Mutating a nanobody against a DUF5615 domain

The nanobody covers a helix and a neighbouring loop and strand on a DUF5615 domain-containing protein from the Bacteroidota/Chlorobiota group. This surface mixes hydrophobic side chains, charged groups and exposed backbone. Every structure and effect here is computational, with a prediction rather than an experiment deciding each verdict.

Target sequence: MTVLLDHDVPHSLRSEFPEGCEVVTAGYQGWADLDDAELLSKAEEEFETFVTLDTSLVHQQNVAPHNLGVVVIDVHPIVPDALKRHMGKVNSALSLAAEEKKTVVVSEDGISLLPS

Starting nanobody: DVQLVESGGGLVQAGGSLRVSCAASGRTSSVLGMGWFRQAPGKEREFVAAITLYDGSTYYADSVKGRFTISRDSAKNTVYLQMNSLKPEDTAVYYCAAAVNVRESEIGSPELYDYWGQGTQVTVSS

Numbering is sequential along each chain. Mutations are always in the nanobody, and each variant is compared with the parent sequence, the best design so far.

1. Problem: R103 in CDR3 only grazes target D109. What does R103K do? Solution: It is predicted to be neutral, and the parent stays. Lysine keeps both the positive charge and the marginal contact, so there is probably little to gain or lose.

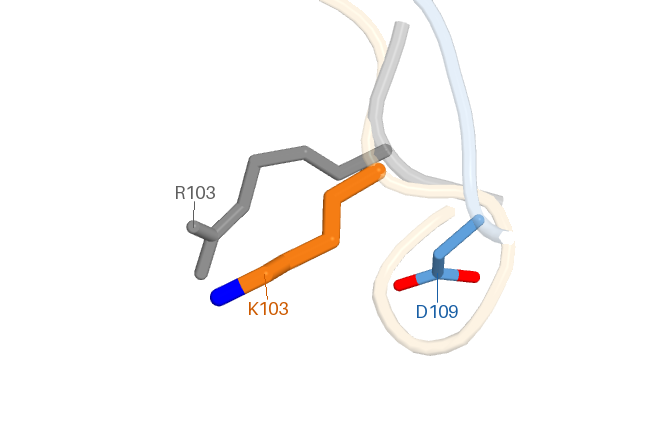
R103K beside target D109, with the old side chain gray, the new one orange and target residues blue. Only one of the repeated predictions is pictured each time, with dashes for its possible hydrogen bonds; the text follows the consensus of the predictions, so the two can differ.

2. Problem: S29 in CDR1 hydrogen-bonds to target E99, and V102 in CDR3 pairs backbone to backbone with target I111. How does S29Y with V102H fare? Solution: The pair is expected to hurt and is dropped. No reliable pose emerges. Either ring might crowd a hydrogen bond, but their effects cannot be separated.

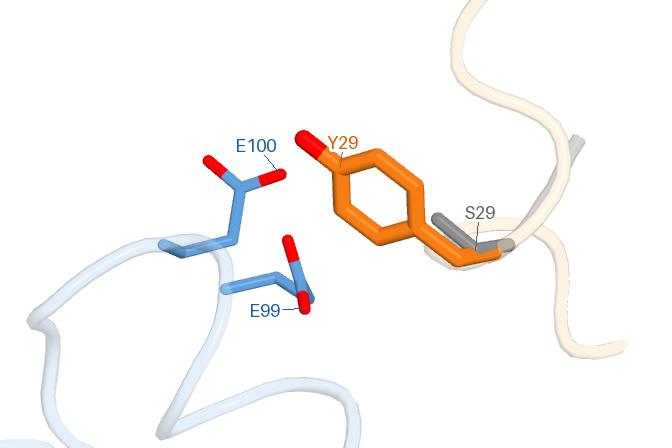
S29Y near target E99 and E100.

3. Problem: Given V102's backbone bond to target I111 and R103's faint contact with target D109, what follows from V102P with R103N? Solution: The variant is predicted to be strongly deleterious, and its placement is uncertain. Proline lacks an amide hydrogen and restricts the backbone, so it could disrupt the pairing, although asparagine may contribute.

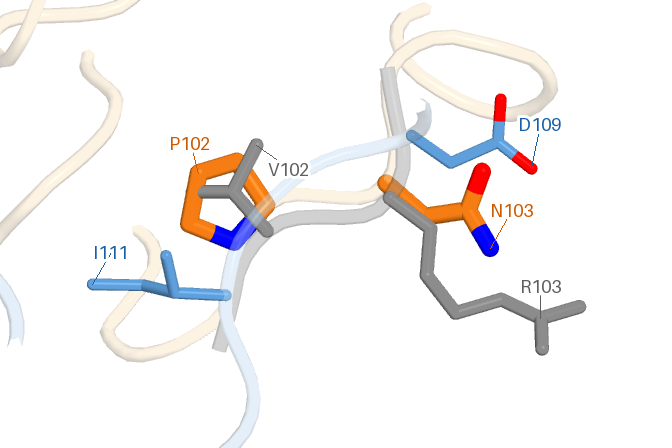
V102P and R103N with target D109 and I111.

4. Problem: Y54 in CDR2 rests against target K89 and I111, while S29 bonds to target E99. What about S29V with Y54R? Solution: Together they are expected to hurt badly, leaving no dependable pose. Valine removes a hydroxyl, and arginine replaces an aromatic ring with positive charge near a lysine. Either could be costly.

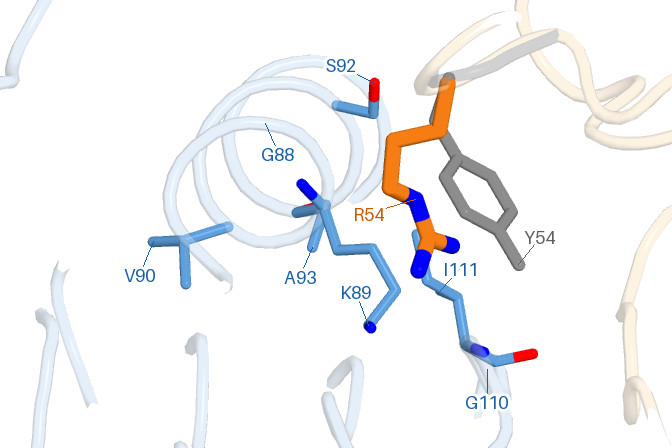
Y54R, overlaid on the parent's pose, near target K89, S92 and I111.

5. Problem: S30 in CDR1 brushes target L96 and E100, and L53 in CDR2 has no stable target contact. What do S30I and L53F do? Solution: They are predicted to be beneficial, and both enter the parent sequence. I30 packs against target L96 and E100, while F53 stays out of contact. Added hydrophobic packing is a plausible reason, though neither mutation is tested alone.

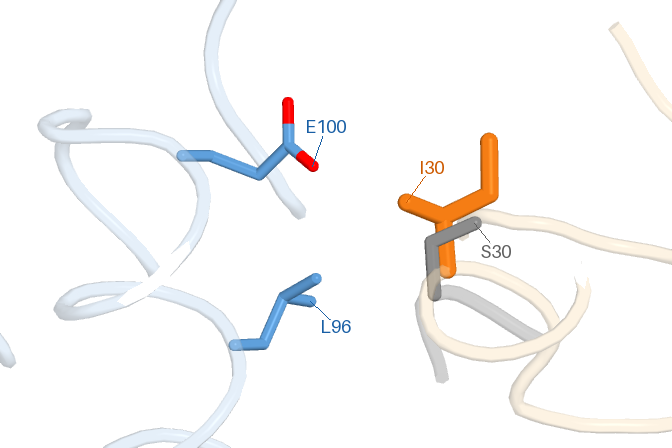
S30I beside target L96 and E100.

6. Problem: L32 in CDR1 lies against target I111, and Y54 against target K89 and I111. What happens with L32K and Y54G? Solution: The variant is predicted to be severely deleterious. Its pose is unresolved, but adding charge and deleting a ring would plausibly strip the hydrophobic cover from target I111.

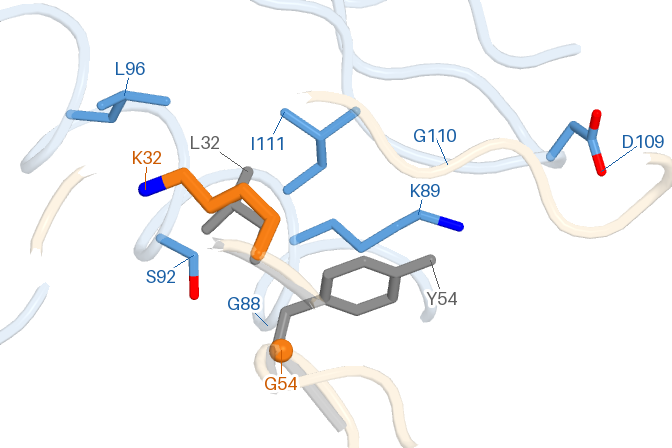
L32K and Y54G, overlaid on the parent's pose, around target K89, S92 and I111.

7. Problem: S29 bonds to target E99. N101 in CDR3 packs against target S112 and L113 and hydrogen-bonds to the latter's backbone. How does S29R with N101D compare? Solution: It is expected to hurt, so the parent stands. R29 packs against target E99 and forms a salt bridge with it. D101 keeps the hydrogen bond and the contact with target S112 but loses the packing on target L113. That loss, or placing more negative charge near an acidic surface, may outweigh the bridge.

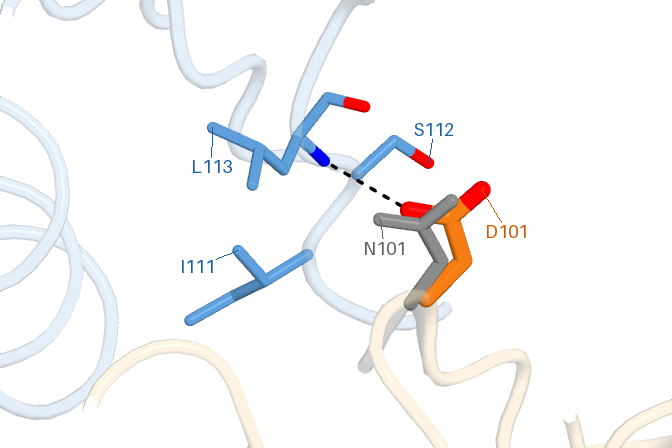
N101D beside target I111, S112 and L113.

8. Problem: R103 still only skims target D109. Does removing its charge with R103Q matter? Solution: The mutation is predicted to be neutral and is not kept. Glutamine makes the same slight contact, suggesting that the charge contributes little.

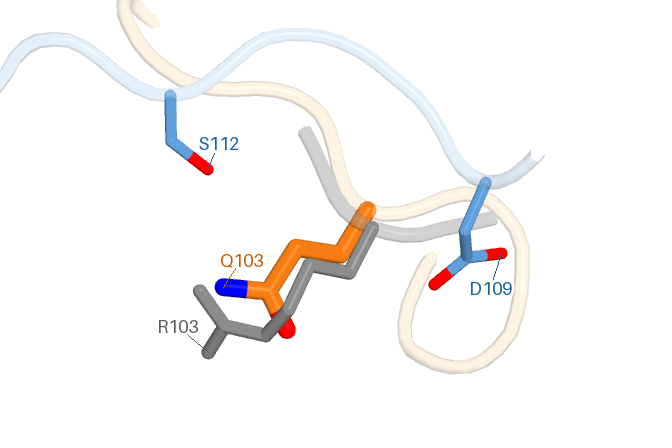
R103Q near target D109 and S112.

9. Problem: G108 in CDR3 makes no lasting target contact. What does G108S change? Solution: The predicted effect is neutral, and glycine stays. Serine also finds no partner on the target, and the loop apparently accommodates it.

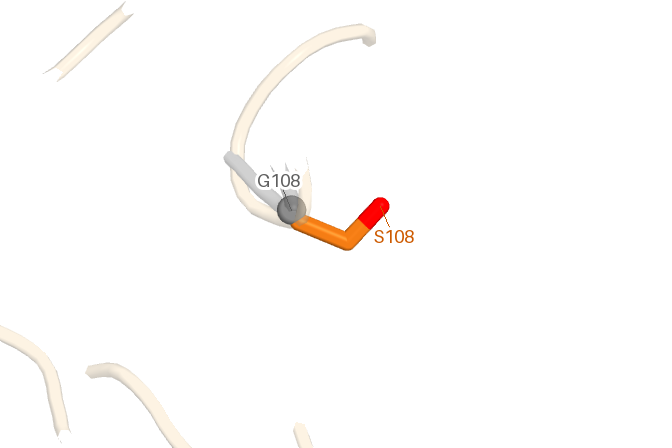
G108S, with no target residue near enough to draw.

10. Problem: The nanobody's P110, in CDR3, also lacks a steady target contact. How does P110E fare? Solution: It is expected neither to help nor to hurt, leaving the parent unchanged. The glutamate probably lies too far from the target for its charge to matter.

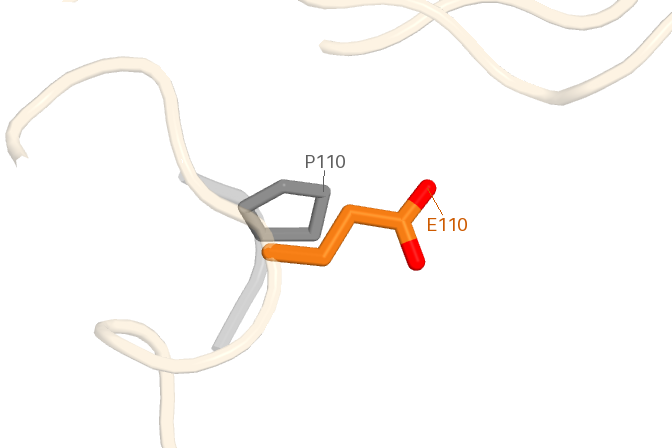
P110E, with no target residue within the close-up's range.

11. Problem: Y54 packs against target K89 and I111. What does Y54E do by itself? Solution: It is predicted to be strongly deleterious, with no trustworthy pose. Although glutamate could in principle pair with the lysine, it probably cannot replace the ring's broad packing surface. Here the loss traces to position 54 alone.

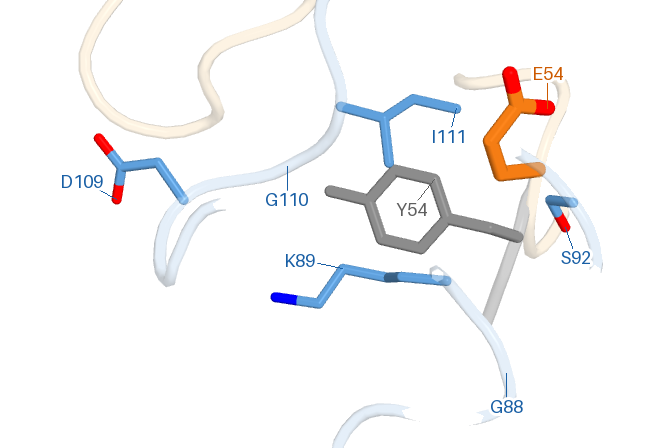
Y54E near target K89, D109 and I111.

12. Problem: F53 has no stable target contact, and R103 grazes target D109. What comes of F53K with R103I? Solution: The pair is expected to hurt and is set aside. K53 remains out of contact and I103 just brushes target D109, so the contacts do not explain the loss.

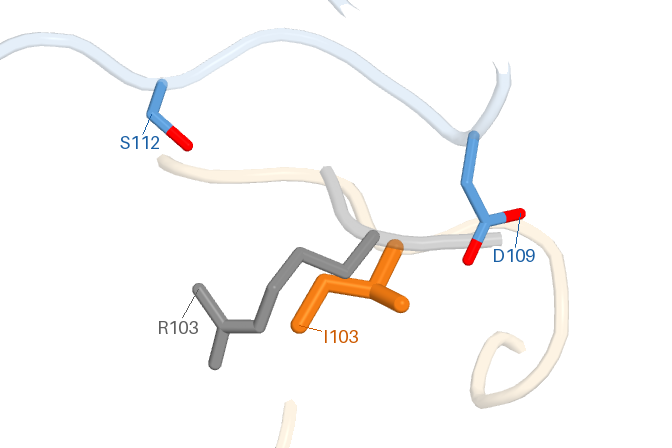
R103I near target D109 and S112.

13. Problem: G33 in CDR1 has no steady target contact, whereas N101 packs against target S112 and L113 and bonds to the latter's backbone. What do G33A and N101G do? Solution: They are predicted to be strongly beneficial, and both join the parent sequence. A33 stays out of contact, G101 gives up asparagine's interactions and only grazes target I111, and I30 gains packing on target E99. The loops may settle better against the target, but the contacts alone do not account for so large a gain, and the credit cannot be divided.

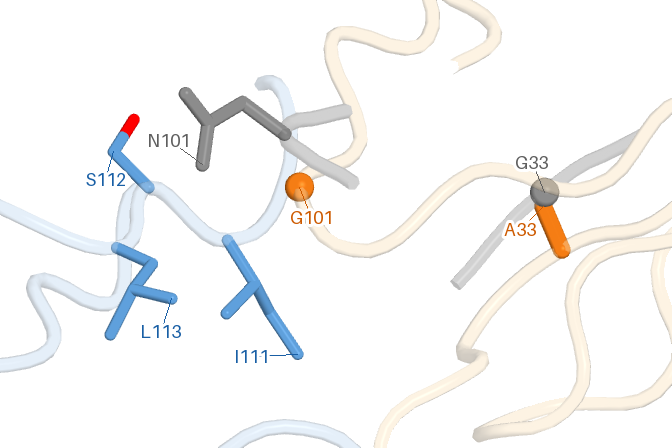
G33A and N101G with target I111, S112 and L113.

14. Problem: L32 and Y54 both touch target I111, and Y54 also meets target K89. What happens with L32Y and Y54S? Solution: This variant is expected to hurt greatly and is discarded. Y32 reaches target K89, S92, G110 and I111, while S54 retains only target K89. A ring at 32 seemingly cannot substitute for one at 54, and may bring crowding of its own.

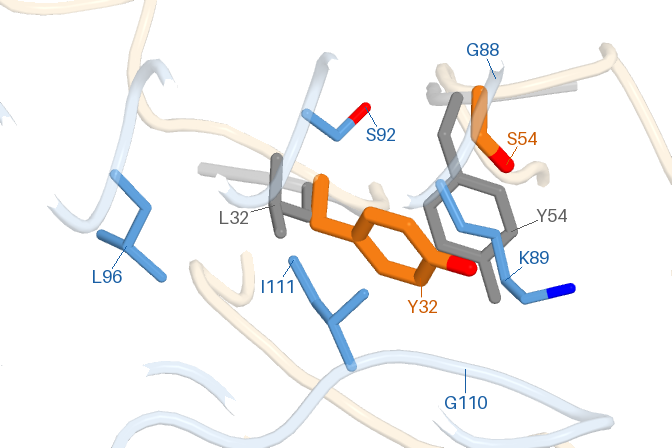
L32Y and Y54S among target K89, S92, G110 and I111.

15. Problem: I30 packs against target L96, E99 and E100, and Y54 against target K89 and I111. How does I30Y with Y54L fare? Solution: The predicted effect is strongly deleterious, and no pose is convincing. Tyrosine may be too bulky at 30, or leucine a poor replacement for the flat ring at 54.

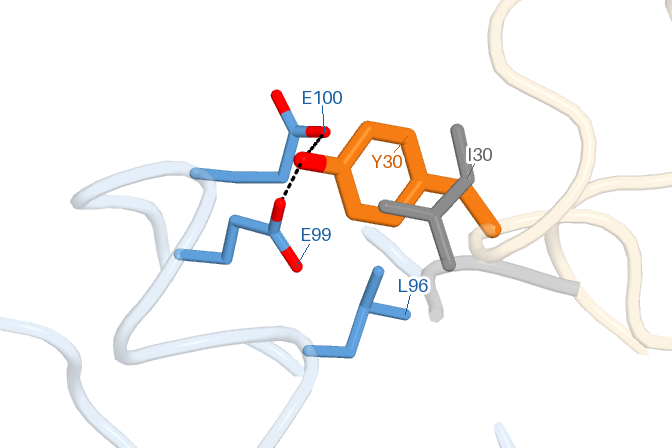
I30Y beside target L96, E99 and E100.

16. Problem: R103 remains in marginal contact with target D109. What does R103S do? Solution: It is predicted to be beneficial and is kept. S103 hydrogen-bonds to target D109. A short hydroxyl side chain probably suits this spacing better than arginine, lysine or glutamine, although the latter two were tried in earlier parents.

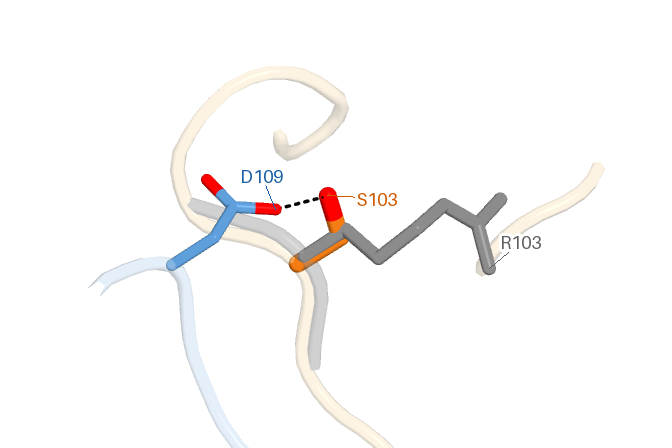
R103S beside target D109.

The best design overall carries S30I, G33A, L53F, N101G and R103S. It is predicted to be far better than the start, with a confidently modelled interface.

Final nanobody: DVQLVESGGGLVQAGGSLRVSCAASGRTSIVLAMGWFRQAPGKEREFVAAITFYDGSTYYADSVKGRFTISRDSAKNTVYLQMNSLKPEDTAVYYCAAAVGVSESEIGSPELYDYWGQGTQVTVSS

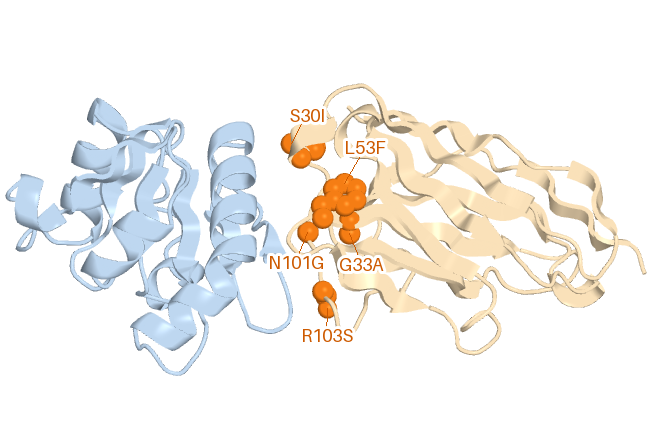
The final complex, with the target pale blue, the nanobody pale orange and the mutated side chains as orange spheres.

Against this target, the predictions favor hydrophobic packing beside a row of hydrogen bonds. Nanobody Y54 covers target K89 and I111, L32 meets target S92 and I111, and I30 and V100 pack against target L96. Nanobody R27 forms salt bridges with target E99 and E100. In CDR3, V102 pairs with the backbone of target I111, while S103, the E104 backbone and S105 hydrogen-bond to target D109.

The favored side chains are therefore tyrosine at 54, aliphatic residues at 30 and 32, and serine at 103, with A33 and G101 kept as a pair. The predictions argue most against replacing Y54, since every variant that does so fares far worse. Replacing S29, L32 or V102 also looks risky, though that evidence comes only from paired mutations. An added salt bridge or a wider spread of contacts does not by itself make a better predicted interface.